Antibody recognition of a CheW-like domain: effects of interface mutations

The target is a CheW-like domain-containing protein from Bacteroidota, and the binder is an antibody Fv made of a heavy and a light variable domain.

Target sequence: MEKTKKPPMVSFSHFLEKFPVVELPITLAEEAHHAFSLKNDPLPALMIEQFILPLEVREVDDYTEFIPCMRIPDTQEFHAIIYWRAGLLNYQYTLACFTKKGELIDKRVIAGTFSDGQALTASVATIDEDWIISVVSGEAGAGQKLYDPSSSTAYQLELLPEGRIVNVSIE

Starting heavy and light sequences: VH: EVKLVESGPELKKPGETVKISCKASGFTSDSYAINWVKQAPGKGLKWMGWIYVRYGIQTYADDFKGRFAFSLETSASTAYLQINNLKNEDTATYFCARAKGGGTAFYYWGQGTTLTVSS VL: DIVMTQAPATLSVTPGDRVSLSCRASQSIISELYWYQQKSHESPRLLLKYASTLQSGIPSRFSGSGSGSDFTLTINSVEPEDVGMYYCQNIYDSPPTFGGGTKLEIK

Folding the sequences together gives this model.
């Protein structure tokens, strides 16, 4: 049997073109998504279905927005993209690394908000020129500032040359 | 100031072994790769592979699998390129180079080590 | 591997000329291309990033254009110190292949 005709597949290279390379260092906080939304072309529904939805753990409703943000510069063994996801109660930036053929290597939520119904936790990520991702998280009350320095935590991630995302050892 | 300083010129005979060093200074972290690039006389640049300083992870271009070995001496911030069973075609200048992070867009270059293999 | 083809192999010019160097990739690399200059007996130095972004410290007479598989390095007004080899490099896929180079010389 000849293979059945499928709807046109979106090429991985066209998907990557939606994510501009930006200079590092860069800080990813809530307000940064406005600049990405204004500057970047939106993701077509087929690209979201093919490349984004498989990455999402939770159900995606009709009001969930995805904004293409950027690609990490200077990668050669993989492609690394960052996208912004906004739902009803939260937002997040996800770093996703793919092989050159578009197969997922690794992914990590690196910034955003999380609510457990009692407290709001907010994270901000800074990616430096050596691909170290510094994440600062803090707890905030409803209607409060994004951070409370007295309750903040910090950790680092490292993006490896083969596209894996690892925690930097605590010292 | 970030610098890469390579060892001096080498004159060898076929069948011998050479070990070229690349000393890195001025870096504030070990989260980077040292790349090696070959340039035969009158020829262009050919990427050989890299070694990631922090974890020792290494990758070789296909043409450089076998007789070529990358290594590190982290206490001395030095990377090494070893070439075994030297051949006349190994005559070239060998550069070490570093991008920012684990990439291969080379912002920093060593001065080059000229290797001559002559029978 | 992505093959990078540069043309011409040698370019002989007069100071003040506007010159263009071609680099072609065997497949689309979007804009993931770097340009290097290598003067005689020196290490390469980075000229341009992502096809068109001028590296800090490089004279403004250098510029780059192109996307996909066709790229051009332009020197608006060649100066005698521009003599040397010029290489393009694919940074889209591994291995990060270089073109064969274009030799720029003064007539």
């Amino acid at each position: 049997m000849e293979k059945t005709k499928k709807p046109p597949m979106v090429s991985f290279s066209h998907f990557l073109e939606k994510f501009p390379v930006v200079e590092l260092p860069i800080t990813l906080a809530e307000e940064a998504h406005h600049a990405f939304s204004l500057k970047n072309d939106p993701l077509p529904a087929l690209m979201i279905e093919q490349f984004i939805l498989p990455l999402e753990v939770r159900e995606v409703d009709d009001y969930t927005e995805f904004i293409p943000c950027m690609r990490i510069p200077d990668t050669q063994e993989f492609h690394a993209i960052i996208y912004w996801r906004a739902g009803l109660l939260n937002y997040q930036y996800t770093l996703a690394c793919f092989t050159k053929k578009g197969e997922l290597i690794d992914k990590r939520v690196i910034a955003g908000t999380f609510s457990d119904g009692q407290a709001l936790t907010a994270s901000v990520a800074t990616i430096d020129e050596d691909w170290i991702i510094s994440v600062v998280s803090g707890e905030a009350g409803a209607g409060q500032k994004l951070y409370d320095p007295s309750s903040s935590t910090a950790y680092q991630l490292e993006l490896l040359p083969e596209g894996r995302i690892v925690n930097v050892s605590i010292e | 100031e970030v610098k890469l300083v390579e060892s001096g010129p080498e004159l060898k005979k076929p069948g011998e072994t050479v070990k070229i060093s690349c000393k890195a200074s001025g870096f504030t972290s070990d989260s980077y790769a040292i790349n090696w690039v070959k340039q035969a006389p009158g020829k262009g640049l050919k990427w050989m592979g890299w070694i990631y300083v922090r974890y020792g992870i290494q990758t070789y271009a296909d043409d450089f699998k076998g007789r070529f070995a990358f290594s590190l001496e982290t206490s001395a911030s030095t990377a090494y390129l070893q070439i075994n069973n030297l051949k006349n075609e190994d005559t070239a200048t060998y550069f070490c180079a570093r991008a920012k992070g684990g990439g291969t867009a080379f912002y920093y270059w060593g001065q080059g080590t000229t290797l001559t293999v002559s029978s | 591997d992505i093959v990078m083809t540069q043309a011409p192999a040698t370019l002989s010019v007069t100071p003040g000329d506007r010159v263009s160097l071609s680099c072609r990739a065997s497949q689309s690399i979007i804009s993931e291309l770097y340009w290097y200059q290598q003067k005689s007996h020196e290490s390469p130095r980075l000229l341009l990033k992502y096809a068109s972004t001028l590296q800090s410290g490089i004279p403004s007479r250098f510029s780059g254009s192109g996307s996909g598989s066709d790229f051009t390095l332009t020197i608006n007004s060649v100066e005698p110190e521009d003599v040397g080899m010029y290489y393009c490099q694919n940074i889209y896929d591994s291995p990060p292949t270089f073109g064969g180079g274009t030799k720029l010389e003064i007539k």

Residues are numbered sequentially along each chain. The structures are predicted, and every effect on binding is a computed judgement, based on how a structure prediction model scored the interface, not a measurement.

The site on the target is mixed. It offers acids (Glu23, Asp74, Glu77, Glu129, Asp130, Glu158), two basic residues (Arg71, Lys100) and nonpolar patches around Leu16, Val21, Pro73, Ile132, Leu160 and Pro161. In the starting model, the first two heavy-chain loops lie over Ile132, Glu158, Leu160 and Pro161, while the third heavy loop meets Gln76, Glu129 and Asp130. The light chain covers Leu16, Glu17, Val21, Arg71, Pro73, Asp74, His79 and Lys100. The starting design is the first current lead, and each variant below is compared with the lead of its moment.

1. The first variant puts glutamate in place of heavy Trp50, in the second heavy loop. It is predicted to bind worse than the current lead, which stays as it is. In the lead, the Trp50 ring rests against target Pro161; the model cannot place the glutamate with confidence. A likely reason is that a charged, non-aromatic side chain is a poor substitute for a broad ring against proline.

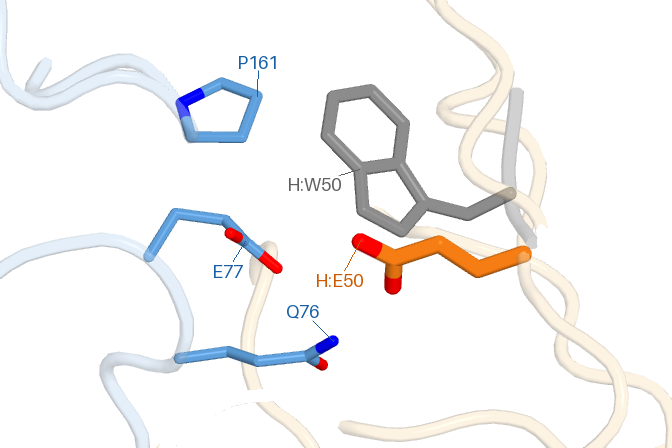
Glutamate in place of heavy Trp50, near target Gln76, Glu77 and Pro161; the old side chain is gray, the new one orange and the target's residues blue. These views use one predicted model apiece and draw its polar contacts as dashes; only those that persist from model to model count as bonds in the text.

2. The next mutation is aspartate in place of heavy Tyr52, in the same loop. The modelled interface deteriorates badly, and the lead is kept. Tyr52 hydrogen-bonds to target Glu158 and lies against Pro161, whereas the aspartate has no reliably predicted position. Aspartate brings negative charge towards an acid and gives up the ring, which probably accounts for the loss.

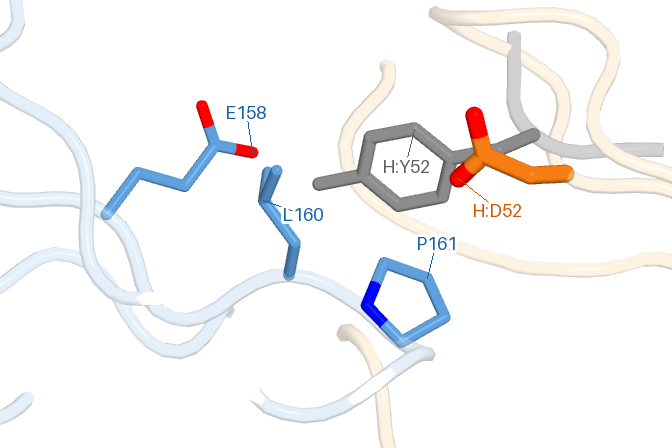
Aspartate in place of heavy Tyr52, near target Glu158, Leu160 and Pro161.

3. Here asparagine takes the place of heavy Ser31, in the first heavy loop. The result is a large predicted loss, so the lead does not change. Ser31 touches target Ile132 and hydrogen-bonds to Glu158; the position of the asparagine is uncertain in the model. Both side chains are polar and uncharged, so the contacts show what is lost but not why the penalty is so large.

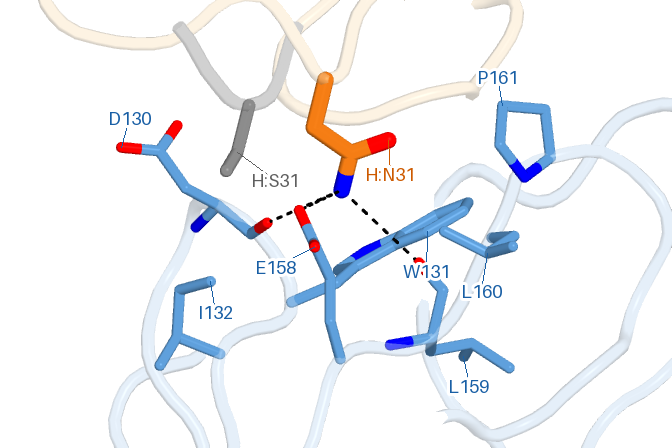
Asparagine in place of heavy Ser31, near target Asp130, Trp131, Ile132, Glu158, Leu159, Leu160 and Pro161.

4. This variant carries aspartate in place of heavy Tyr55, again in the second heavy loop. Predicted binding is about the same, and the mutation is not carried forward. Tyr55 hydrogen-bonds to target Glu158 and packs against Glu158 and Leu160, and the aspartate keeps none of this. Elsewhere, heavy Thr104 gains a backbone-to-backbone hydrogen bond with target Asp74. That gain may offset the loss, though the contacts alone do not settle it.

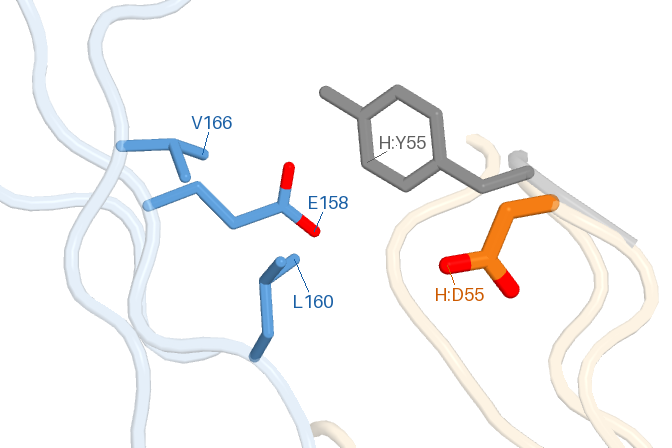
Aspartate in place of heavy Tyr55, near target Glu158, Leu160 and Val166.

5. Position 31 of the heavy chain returns, now with arginine in place of Ser31. This mutation is predicted to boost binding by a large margin, and the variant becomes the current lead. Arg31 forms a salt bridge with target Glu158 and also lies against Asp130 and Ile132. There is a price: heavy Tyr52 and Arg54 lose their polar contacts with Glu158, and heavy Arg98 loses its salt bridge with Asp130. The likely advantage is a long, positively charged side chain beside two acids.

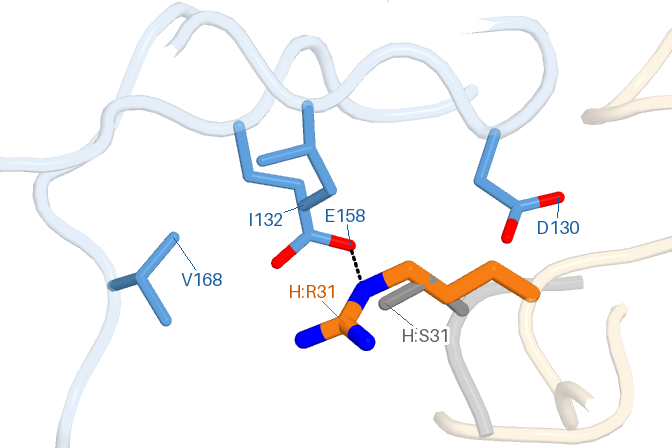
Arginine in place of heavy Ser31, near target Asp130, Ile132, Glu158 and Val168.

6. Two mutations arrive together: arginine in place of heavy Lys100, in the third heavy loop, and glycine in place of light Ile30, in the first light loop. The pair is predicted to bind far worse, and the lead stands. Arg100 keeps the salt bridge and packing with target Glu129. Gly30 loses the contacts Ile30 makes with Ser13, Leu16 and Glu17, and light Tyr92 no longer packs on His79. The missing nonpolar side chain is a plausible cause, but this variant cannot separate the two mutations.

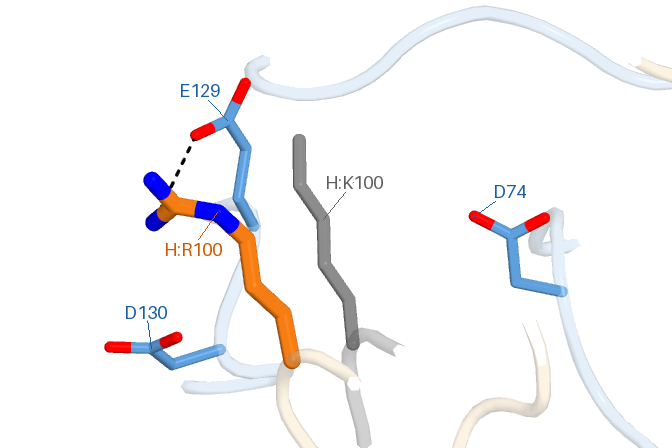
Arginine in place of heavy Lys100, near target Asp74, Glu129 and Asp130.

7. Glycine in place of heavy Thr104, in the third heavy loop, is tested alone. It leaves predicted binding essentially unchanged, and the lead is retained. The packing of Thr104 on target Gln76 gives way to a backbone-to-backbone hydrogen bond between Gly104 and Asp74. One modest contact seems to be exchanged for another.

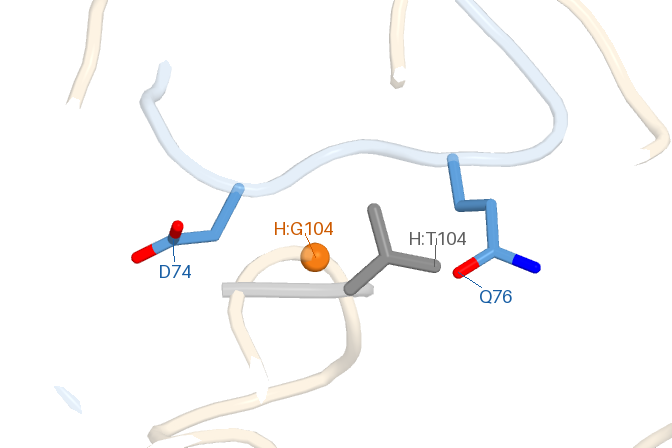
Glycine in place of heavy Thr104, near target Asp74 and Gln76.

8. The same glycine in place of heavy Thr104 is now joined by aspartate in place of light Glu32, in the first light loop. The modelled interface improves, and this variant takes over as the current lead. Asp32 keeps the salt bridge that Glu32 makes with target Arg71, while Gly104 makes only marginal contact with Asp74 and Gln76. Because the glycine alone changes little, the shorter acid may contribute, but the two could also act together. The contacts do not explain the gain.

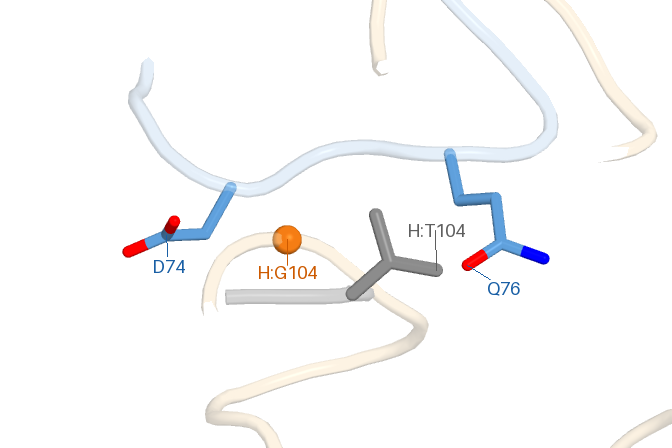
Glycine in place of heavy Thr104, from the variant that also has aspartate in place of light Glu32, near target Asp74 and Gln76.

9. Threonine in place of heavy Ser29, in the first heavy loop, is the next mutation. No real change is predicted, and the lead remains. Ser29 hydrogen-bonds to target Asp130; Thr29 packs against the same residue instead. The two side chains are similar in size and polarity, which fits the neutral result.

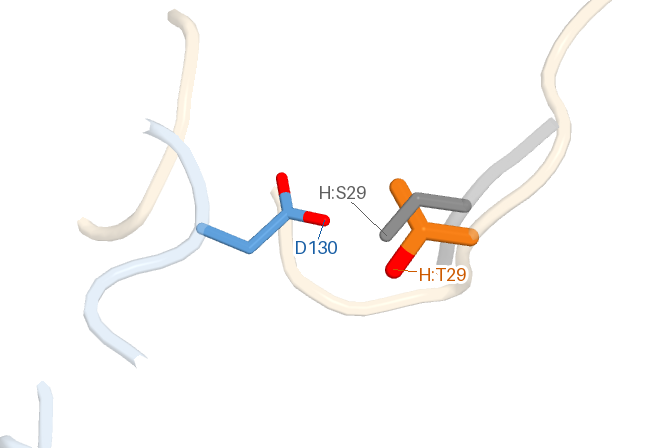
Threonine in place of heavy Ser29, near target Asp130.

10. This variant combines phenylalanine in place of heavy Ala33, in the first heavy loop, with arginine in place of heavy Lys100. It is predicted to bind about as well as the lead, which is kept. Ala33 has no steady contact with the target, whereas Phe33 packs on Pro161. Arg100 preserves the salt bridge with Glu129, as expected when one positive side chain replaces another. The added ring contact brings no net predicted gain in this pairing.

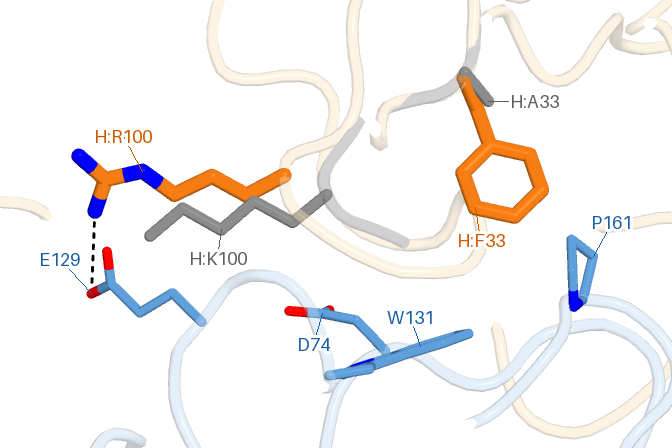
Arginine in place of heavy Lys100 and phenylalanine in place of heavy Ala33, near target Asp74, Glu129, Trp131 and Pro161.

11. Phenylalanine in place of heavy Ala33 appears again, this time with glycine in place of heavy Ala99, in the third heavy loop. The pair gives a predicted gain and becomes the current lead. Phe33 packs on target Trp131 and Pro161, a nonpolar surface that plausibly suits an aromatic ring. Position 99 touches nothing steadily before or after. Around them, heavy Asn35 gains a hydrogen bond to Gln76, Lys100 packs on Glu129, and the backbone of Gly102 bonds to that of Glu129; heavy Trp50 loses its packing on Pro161, and light Pro96 its packing on Gln76. Neither mutation is tested alone, so the credit stays shared.

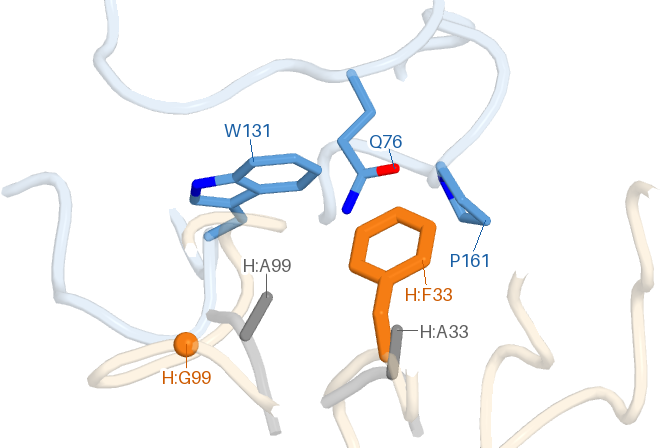
Phenylalanine in place of heavy Ala33 and glycine in place of heavy Ala99, near target Gln76, Trp131 and Pro161.

12. Both mutations here are in the light chain: histidine in place of Ile30 and threonine in place of Tyr92. Together they are predicted to diminish binding severely, and the lead holds. His30 gains a hydrogen bond to target Ser13 but loses contact with Leu16. Thr92 keeps its backbone hydrogen bond to Lys100 but loses the one to His79, along with the packing of Tyr92 on Leu16 and His79. Loss of nonpolar and aromatic surface is a reasonable explanation, although the two effects cannot be separated.

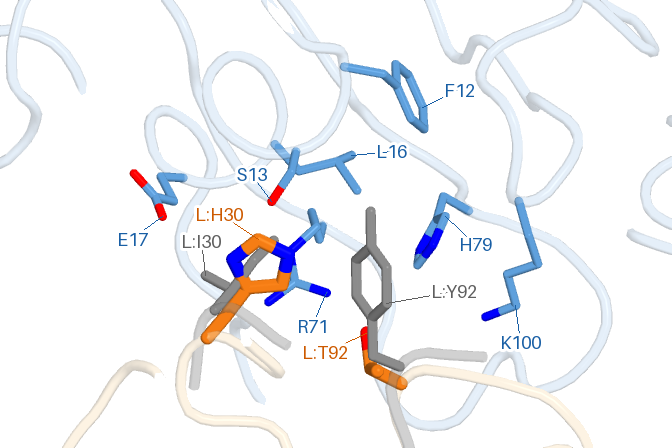
Histidine in place of light Ile30 and threonine in place of light Tyr92, near target Phe12, Ser13, Leu16, Glu17, Arg71, His79 and Lys100.

13. Serine in place of heavy Arg31 restores the original residue in the context of the newer lead. This variant is predicted to bind worse, so Arg31 stays. Ser31 keeps only packing on target Asp130, losing Ile132 and the salt bridge with Glu158. Heavy Tyr52 and Arg54 regain their contacts with Glu158, yet this does not compensate. The loss of a positive charge close to acids probably matters.

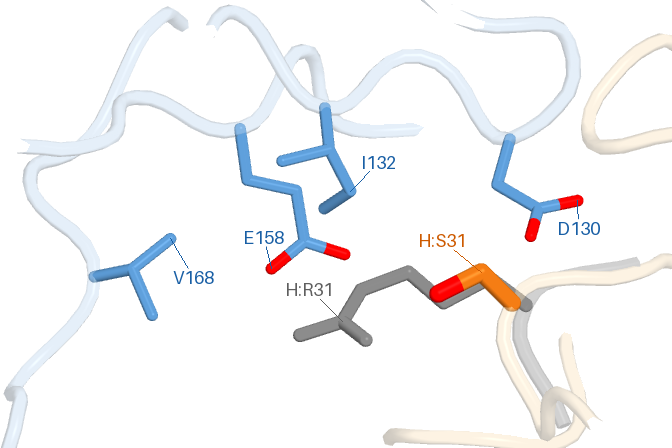
Serine in place of heavy Arg31, near target Asp130, Ile132, Glu158 and Val168.

14. Next comes serine in place of light Asp32. The modelled interface deteriorates, and the lead is unchanged. Asp32 forms a salt bridge with target Arg71, while Ser32 has little contact with it. Light Ser94 gains backbone hydrogen bonds to Gln76 and Lys100, but heavy Asn35 loses its bond to Gln76 and light Tyr92 its backbone bond to Lys100. An uncharged side chain cannot replace the acid's pairing with arginine, which is the likeliest reason.

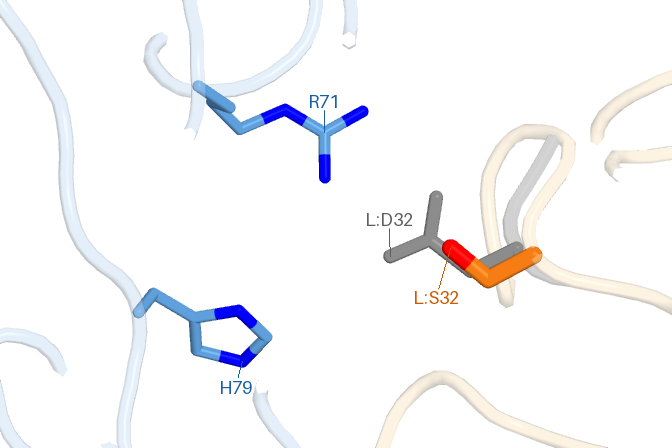
Serine in place of light Asp32, near target Arg71 and His79.

15. Phenylalanine in place of heavy Gly102, in the third heavy loop, causes a large predicted loss, and the lead is kept. Gly102 shares a backbone-to-backbone hydrogen bond with target Glu129. Phe102 loses it and packs on Thr75 and Trp131 instead, while heavy Asn35 loses its bond to Gln76 and heavy Ala105 its packing on Asp74. The bulky ring probably disturbs a close backbone approach that glycine allows.

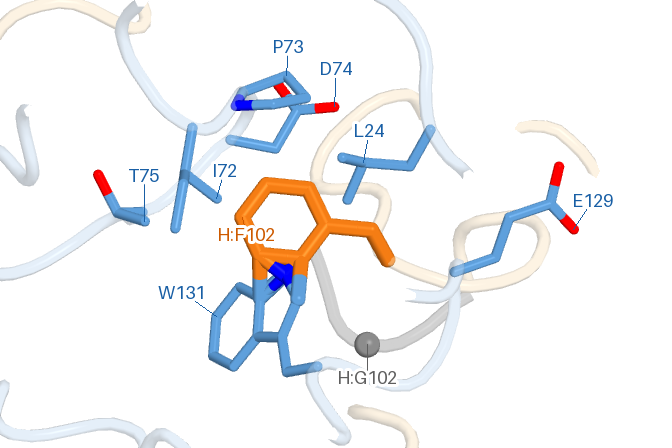
Phenylalanine in place of heavy Gly102, near target Leu24, Ile72, Pro73, Asp74, Thr75, Glu129 and Trp131.

The overall best is the variant from paragraph 11, predicted to bind far better than the starting design. It carries heavy Arg31, Phe33, Gly99 and Gly104, and light Asp32.

Final heavy and light sequences: VH: EVKLVESGPELKKPGETVKISCKASGFTSDRYFINWVKQAPGKGLKWMGWIYVRYGIQTYADDFKGRFAFSLETSASTAYLQINNLKNEDTATYFCARGKGGGGAFYYWGQGTTLTVSS VL: DIVMTQAPATLSVTPGDRVSLSCRASQSIISDLYWYQQKSHESPRLLLKYASTLQSGIPSRFSGSGSGSDFTLTINSVEPEDVGMYYCQNIYDSPPTFGGGTKLEIK

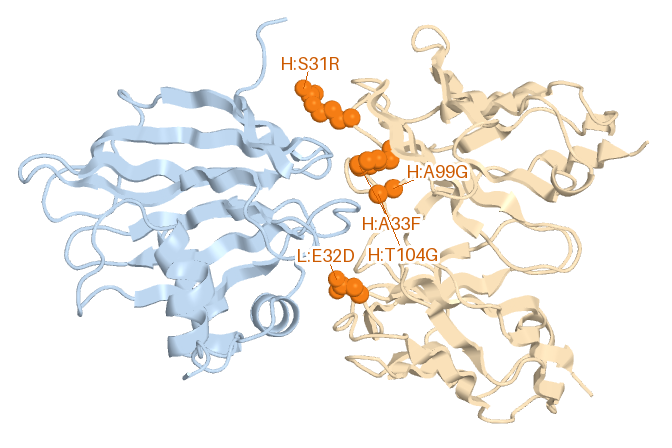
The whole final complex, with the target in pale blue, the binder in pale orange and the side chains that differ from the start as orange spheres.

What does this target want from a binder? At heavy 31, the predictions favor arginine, which reaches Glu158 and Asp130; serine is worse in the later lead, and asparagine fares badly in the starting design. Heavy 50 and 52 favor their aromatic residues near Pro161 and lose with acids, yet heavy 55 tolerates an acid in the one test made. Phenylalanine at heavy 33 suits Trp131 and Pro161, but its benefit appears only alongside Gly99. Heavy 102 favors glycine over a bulky ring, while heavy 104 accepts glycine without clear benefit of its own. At heavy 100, a positive side chain pairs with Glu129; arginine keeps that contact, but is tested only in combinations.

On the light chain, position 32 favors an acid facing Arg71: serine is worse, and the preference for aspartate over glutamate is less certain because it rests on a paired change. Keeping Ile30 and Tyr92 against Leu16 and His79 looks prudent, though their separate contributions are unresolved. Overall, the predictions favor positive charge beside the target's acids, an acid beside Arg71, and aromatic rings over its nonpolar patches. They advise against acids at heavy 50 and 52, and against bulk where the backbones meet at heavy 102.